Minibinder variants against the bacterial ribosomal protein S18 acetylase RimI

Target sequence: MDIRIATSKDIDTLMDIRLEMLRVVNHMEEDEPFSEQLLECSKDYFLNGNQTTCLVFDGDKAVGCASISYIEVMPTYSHPTGKRAHLMNVYTNKNYQRQGIAKQMVNLLIDDAKEKHATEISLDATDEGRPLYEKLGFKASEECMVMSI

Starting binder: GKKRIRRYPAKDQNGQPAFVLVEDEDGKMRIKAVYIARPFSDGPRKWKAERVYAEDGKLYIDVSRKGEKRTVIVEKFRSPEDAKKILEENKHLQ

A model of the two together, with the target as the first chain:
């Protein structure tokens, strides 16, 4: 299997596997549509966002992806550059799971974050993904608060 | 009989998007799972259904997860009979 960083030439593949993931995790019915806004904003984000996405191929078929978003926030004492990253869009097709593919993708993106000088990586773990991330060195945080507006 | 999984869009009491998975076996409609979205995350969290009741044409499902409690509200159904069938099949959860 081949793991590589996606480029703009991969936009159709990026969208296809992103939507595949979203159907799986949201238990969507086969014909349930995505909103027009989601489709357009996702495509724009892959093309123009401050992010790196990798793809995993079995021959010509994409079977996995992972993305990392780069975020600039107020510098702190411990992180004086304010450069952070957020890992998301981590997905492996069910027929290809438990082969170390997710770990390889995440390690590639951790290296990308180091090259881009992020000093912290955050994520929102699924129940299924939590053991992988803990093994890689992620620690749960209990200080995060969220509000929908 | 043939089993079918039906997805019913919902919201929790705070307006968070949610959905209910219902297993439909020849009109016997059993709640299989309740999910509440996580803001800015790719996947929802599964919550345990504890109680089902109806009021004003809506289904209310009291749910729990790790000691936290919420209520999920289903307002839209595939047919008018679905709410009644779901209520009848799942009233033993109380």
């Amino acid at each position: 299997m081949d793991i590589r960083i996606a480029t703009s030439k991969d936009i159709d593949t990026l969208m296809d596997i992103r939507l595949e993931m979203l159907r799986v995790v949201n238990h969507m019915e086969e014909d349930e549509p995505f909103s027009e806004q989601l489709l357009e904003c996702s495509k724009d984000y892959f093309l123009n966002g401050n992010q790196t996405t990798c793809l995993v191929f079995d021959g010509d078929k994409a079977v996995g992806c992972a993305s990392i978003s780069y975020i600039e926030v107020m510098p702190t004492y411990s992180h004086p550059t304010g450069k952070r990253a957020h890992l998301m869009n981590v997905y492996t097709n069910k027929n290809y799971q438990r082969q170390g593919i997710a770990k390889q993708m995440v390690n590639l993106l951790i290296d990308d974050a180091k090259e881009k000088h992020a000093t912290e990586i955050s994520l929102d773990a699924t129940d299924e993904g939590r053991p992988l991330y803990e093994k890689l060195g992620f620690k749960a945080s209990e200080e995060c608060m969220v509000m929908s507006i | 009989g043939k089993k079918r999984i039906r997805r019913y869009p919902a919201k929790d009491q705070n307006g968070q998007p949610a959905f209910v998975l219902v297993e439909d076996e020849d009109g016997k409609m059993r709640i299989k799972a309740v999910y509440i979205a996580r803001p800015f995350s790719d996947g929802p969290r599964k919550w345990k259904a504890e109680r089902v009741y109806a009021e004003d044409g809506k289904l209310y499902i009291d749910v729990s997860r790790k000691g936290e409690k919420r209520t999920v509200i289903v307002e839209k159904f595939r047919s008018p009979e679905d709410a009644k069938k779901i209520l009848e099949e799942n009233k033993h959860l109380q």

All structures and binding outcomes below came from computed models of the complex, not from measurements.

1. The Ala10Val variant was predicted to interact more strongly than the starting design. Neither residue, on the binder's first strand, made lasting contact with the target, so the benefit was presumably indirect. Elsewhere, binder Arg38 settled against target Asp124, and binder Lys66 approached the like-charged target Arg130. This variant became the template, the best design so far and the basis for further mutation.

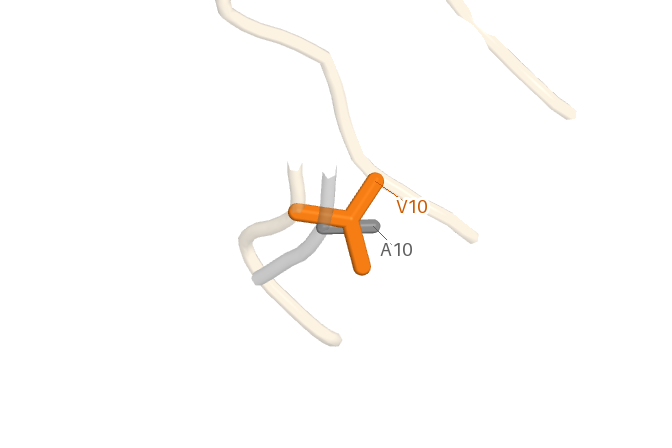
Ala10Val, with no target residue near enough to draw; close-ups show the old side chain gray, the new one orange and target residues blue. Only one of the repeated predictions is pictured each time, with dashes for its possible hydrogen bonds; the description keeps to bonds found in a majority of the models.

2. In the modelled complex, the Asp42Gln variant was predicted to bind less favorably than the template. In a binder loop, Asp42 had formed a salt bridge with target Arg18 and a hydrogen bond to the target's Asn89 backbone. Glutamine still lay against target Met21 and Met88, but lost the salt bridge and bonded to the target's Val90 backbone instead. Aspartate's particular geometry and charge seemed to suit this site better.

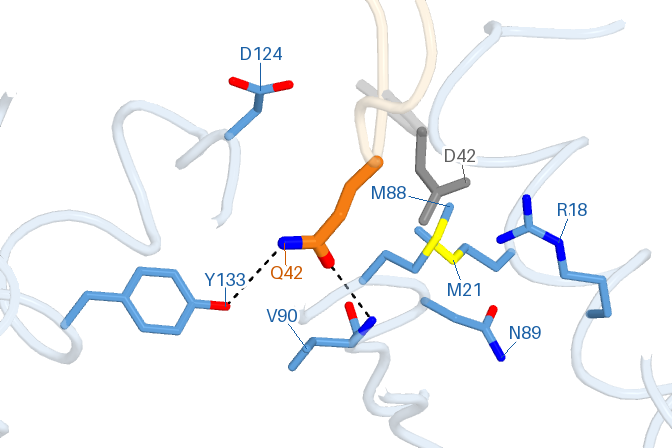
Asp42Gln with target Arg18, Met21, Met88, Asn89 and Val90.

3. Phe19Trp was expected to impair binding severely. Phe19, on the binder's second strand, had rested against target Asn26 and His27. With tryptophan the binder could not be placed reliably, perhaps because the larger ring did not fit there.

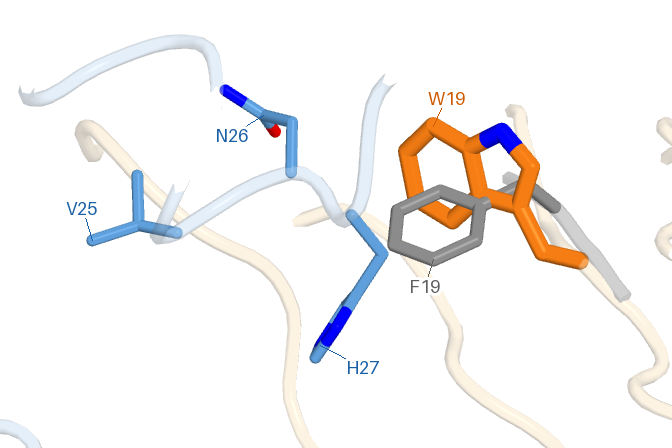
Phe19Trp with target Val25, Asn26 and His27.

4. According to the prediction, Gln16His made the binder worse at holding the target. Histidine kept this second-strand position's hydrogen bond to target Ser148 and added packing there. Contacts shifted elsewhere: binder Lys66 gained a salt bridge to target Asp127, for example, while binder Arg7 let go of target Glu29. The losses may have outweighed the gains.

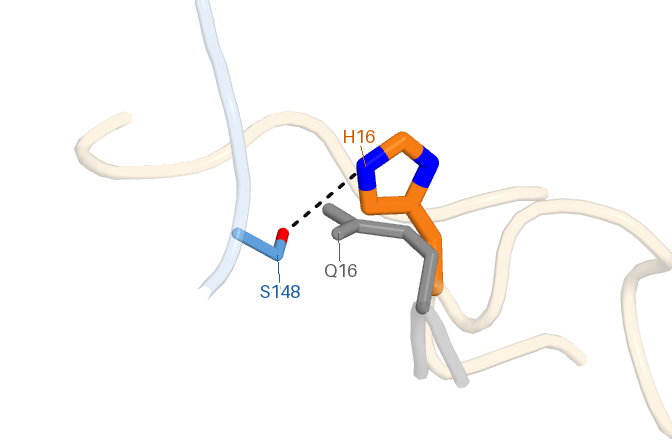
Gln16His beside target Ser148.

5. Predicted affinity following Arg7Met turned out far lower. From the binder's first strand, Arg7 had hydrogen-bonded to the target's Asn26 backbone, paired with target Glu32, and held target Glu29 through packing and a backbone hydrogen bond. Methionine gave no trustworthy complex, plausibly because it lacks arginine's charge and side-chain hydrogen-bond donors.

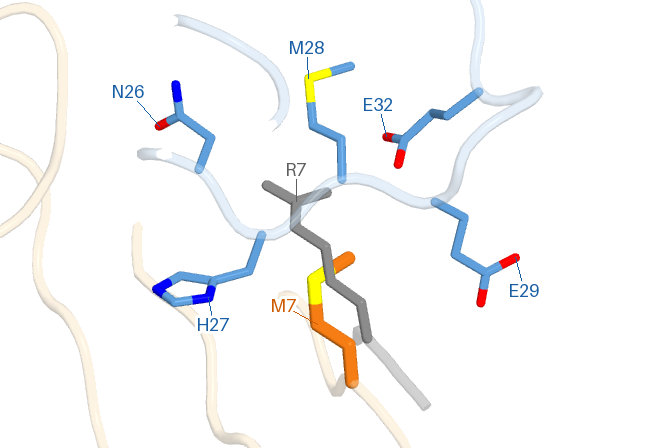
Arg7Met with target Asn26, His27, Glu29 and Glu32.

6. With Asp42Trp swapped in, the design ended up a much weaker binder in the prediction. Aspartate had engaged target Arg18, Met21, Met88 and Asn89, whereas tryptophan left the binding arrangement uncertain. The bulky indole was probably too large for this site.

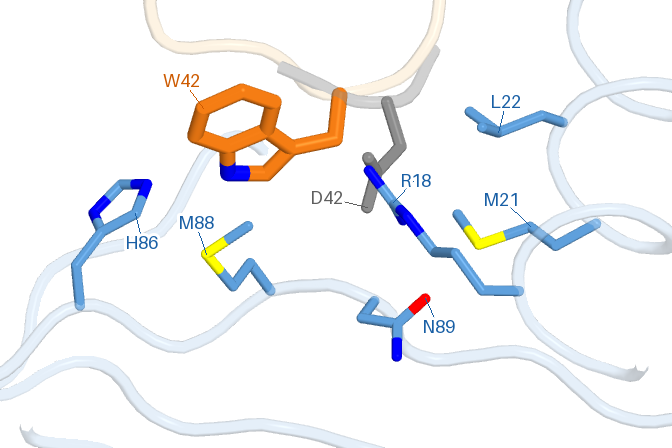
Asp42Trp with target Arg18, Met21, Met88 and Asn89.

7. The computed interaction of the Phe19Gln variant lost strength against the template. Glutamine replaced the ring's packing against target Asn26 and His27 with a hydrogen bond to the Asn26 backbone, and binder Leu21 also came away from His27. The polar contact apparently made up for only part of what the ring had supplied.

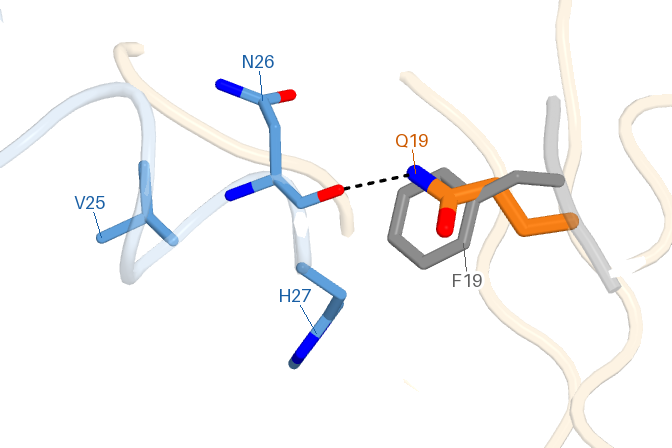
Phe19Gln with target Val25, Asn26 and His27.

8. In simulations of the complex, the Lys66Thr variant was predicted to bind less favorably than the template. Threonine removed a positive charge from a binder loop near target Arg130 and made no persistent contact itself, while binder Arg45 gained a salt bridge to target Asp127. Both changes looked helpful, so the contacts did not explain the result.

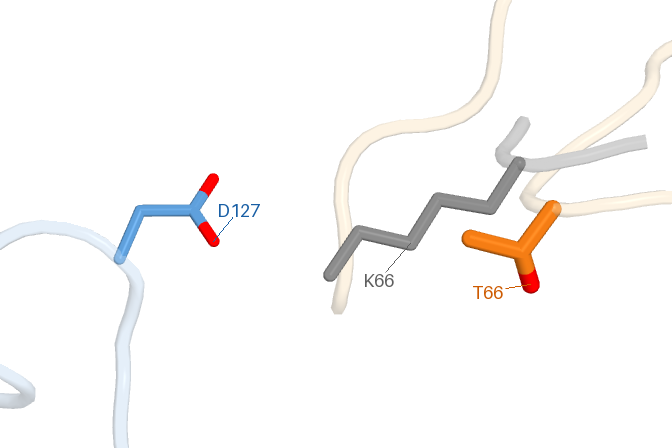
Lys66Thr with target Asp127.

9. Gly43His was predicted to improve binding greatly. Glycine had made no stable contact from this binder loop position, whereas histidine lay against target Val25 and Thr126, likely filling unused space. Binder Phe40 also gained packing and a backbone hydrogen bond with target His86, binder Arg45 paired with target Asp124, and binder Lys66 no longer sat near target Arg130. This variant, which retained Val10, became the template.

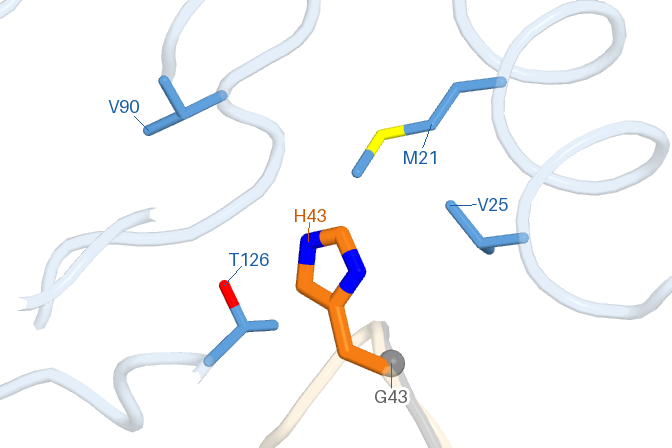
Gly43His with target Met21, Val25, Val90 and Thr126.

10. According to the prediction, Phe40Asp left the binder no better or worse at holding the target. Both loop residues touched target His86 and hydrogen-bonded to it through their backbone, which may explain why such different side chains served equally. The template kept Phe40.

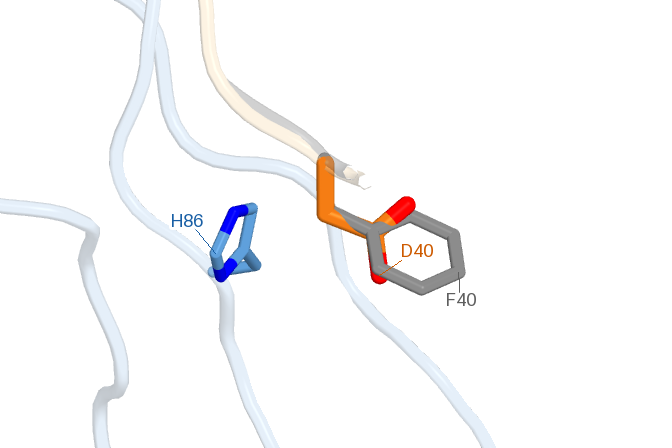
Phe40Asp beside target His86.

11. Computed affinity after Ser41Met came out much lower. In the binder loop, serine had both touched and hydrogen-bonded to target Asp124. Methionine kept only the packing, and binder Arg38 lost its salt bridge and packing with the same aspartate. A small hydroxyl group seemed a better neighbor for that carboxylate than a long nonpolar chain.

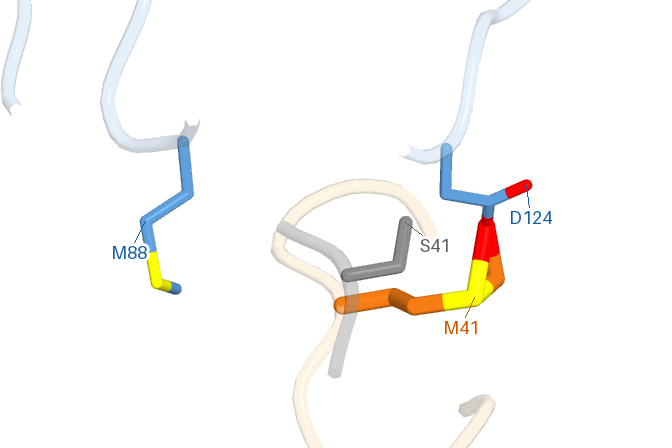
Ser41Met with target Met88 and Asp124.

12. Swapping in Asp42Thr gave a binder expected to be far weaker. Threonine still touched target Met21, but offered target Arg18 a hydrogen bond and packing in place of the salt bridge, and lost the bond to the target's Asn89 backbone. Being small and polar was apparently not enough to stand in for aspartate.

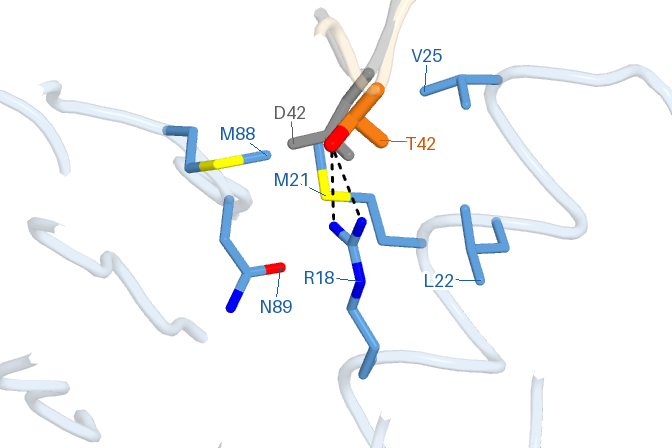
Asp42Thr with target Arg18, Met21 and Asn89.

13. The modelled interaction of the Asp42Glu variant lost a great deal of strength against the template. Glutamate preserved the contacts with target Arg18, Met21 and Asn89 and also reached Met88. However, binder Arg38 and Phe40 lost packing against target Asp124 and His86, respectively, and binder Arg45 lost its salt bridge to Asp124. The extra methylene may have displaced the loop, suggesting that length mattered even with the charge conserved.

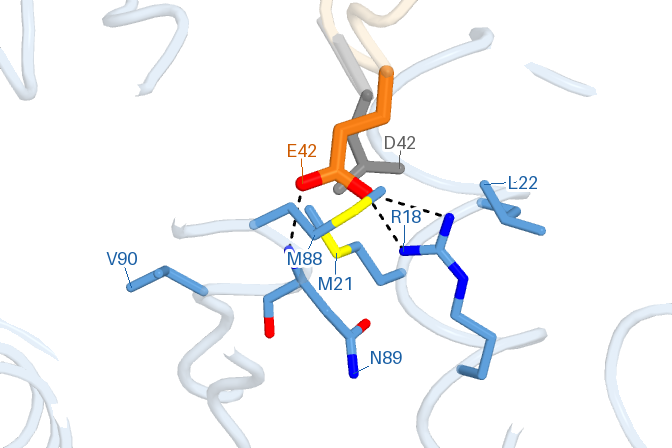
Asp42Glu with target Arg18, Met21, Met88 and Asn89.

14. In the simulated complex, the Arg65Tyr variant was computed to bind less favorably than the template. Both residues, on the binder's fifth strand, only grazed target Asp127. The cost may have arisen at binder Arg45, which lost contacts with target Asp124, Ala125 and Thr126, although binder Arg38 picked up a bond to the Ala125 backbone.

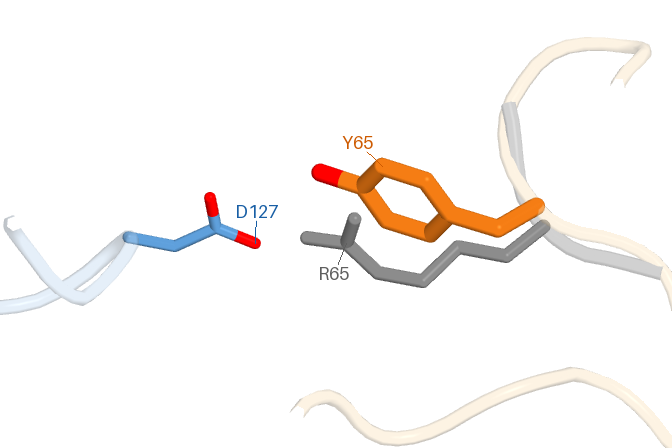
Arg65Tyr with target Asp127.

15. Tyr35Ala was expected to weaken binding sharply. From the binder's third strand, tyrosine had leaned against target His27 and hydrogen-bonded to it. Alanine did neither, presumably being too short, and binder Arg6 and Arg7 also lost contacts with target Glu29.

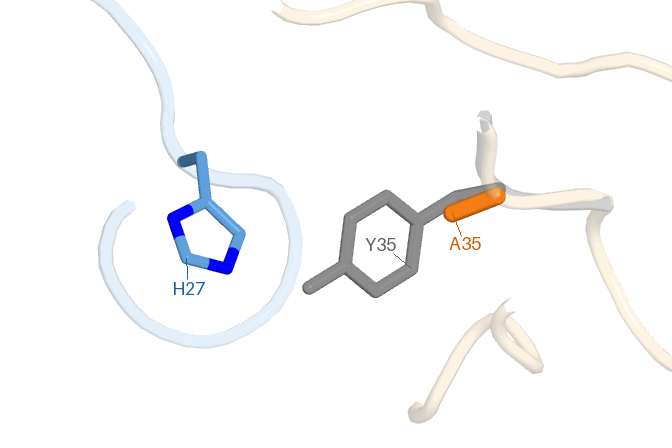
Tyr35Ala with target His27.

16. By the prediction, Phe19Leu made the binder much worse at holding the target. Leucine kept contact with target His27 but not Asn26, while binder Arg6 lost its salt bridge and binder Arg7 its backbone hydrogen bond to target Glu29. Taken with the tryptophan and glutamine variants, this suggested that the size and flat shape of the phenyl ring mattered more than hydrophobicity alone.

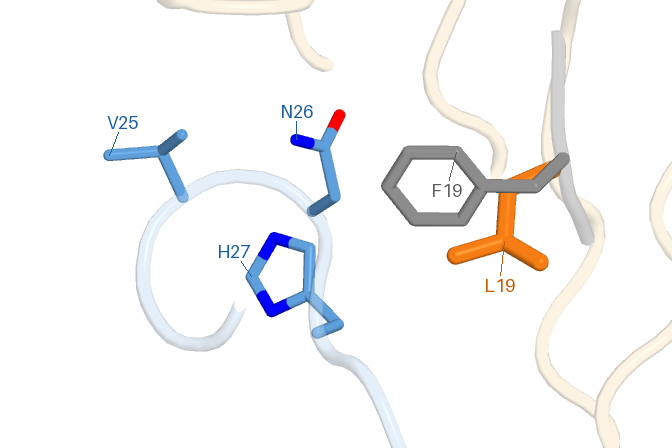
Phe19Leu with target Val25, Asn26 and His27.

17. Modelled affinity following Arg7Leu proved far lower. Leucine only brushed target Asn26 and His27, giving up arginine's hydrogen bonds and its salt bridge to target Glu32. As with methionine, a nonpolar side chain appeared poorly matched to this acidic stretch of the target.

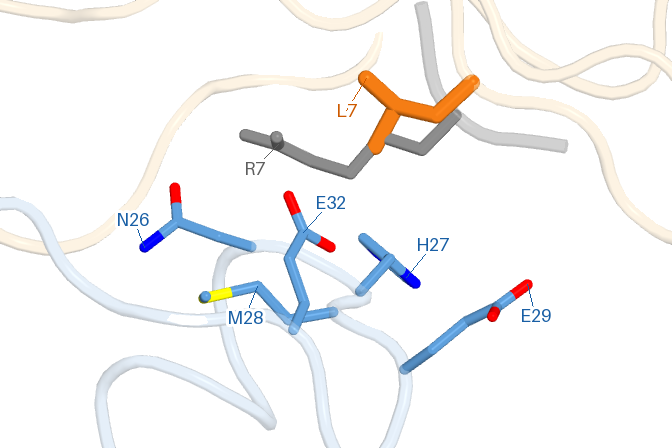
Arg7Leu with target Asn26, His27, Glu29 and Glu32.

18. With Gln94Val in place, the binder ended up much weaker in the prediction. Neither residue at the binder's C-terminus touched the target consistently. Binder Arg6, Phe40 and Arg45 lost contacts with target Glu29, His86 and Ala125, respectively, but how the mutation led to this was unclear.

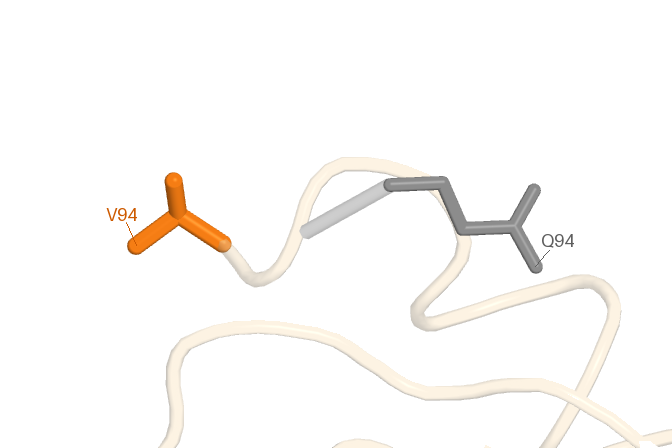
Gln94Val, with the old binder laid onto the new pose and no target residue near enough to draw.

The best design overall carried Ala10Val and Gly43His. It was predicted to bind far better than the starting design, with a confidently modelled interface.

Final binder: GKKRIRRYPVKDQNGQPAFVLVEDEDGKMRIKAVYIARPFSDHPRKWKAERVYAEDGKLYIDVSRKGEKRTVIVEKFRSPEDAKKILEENKHLQ

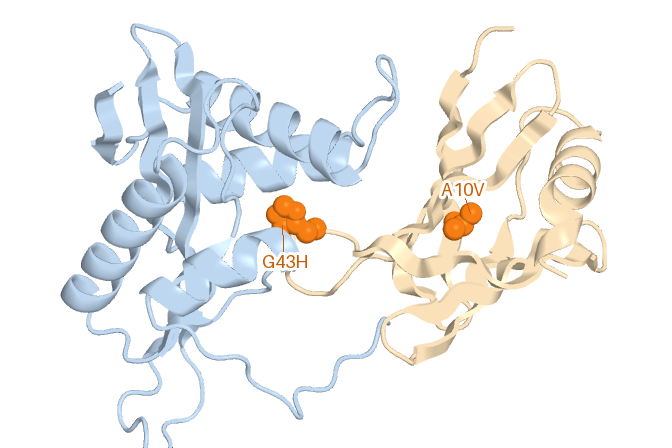
The whole final complex, with the target pale blue, the binder pale orange and side chains that differ from the start as orange spheres.

The predictions favored a binder that held two regions of RimI. Along target Asn26 to Glu32, they favored arginine at binder position 7 for charge pairing and hydrogen bonds, phenylalanine at 19 to cover target Asn26 and His27, and tyrosine at 35 to pack against and bond to His27. Binder Arg4, Arg6 and Arg78 added salt bridges to target Glu29, though none was tested by mutation.

In the other region, binder residues 38 to 45 carried the interface. The models favored serine at 41 to hydrogen-bond to target Asp124, which binder Arg38 and Arg45 also engaged, the short carboxylate of aspartate at 42 for target Arg18 and the Asn89 backbone, and histidine at 43 against target Val25 and Thr126. Binder position 40 accepted either phenylalanine or aspartate. Away from the interface, valine was preferred to alanine at binder position 10.

The predictions argued against nonpolar replacements for binder Arg7 or Ser41, truncating Tyr35, and changing the size or shape of Phe19 or Asp42, even conservatively. They also disfavored the mutations tried at binder Gln16, Arg65, Lys66 and Gln94, so having little contact with the target did not make a position safe to change.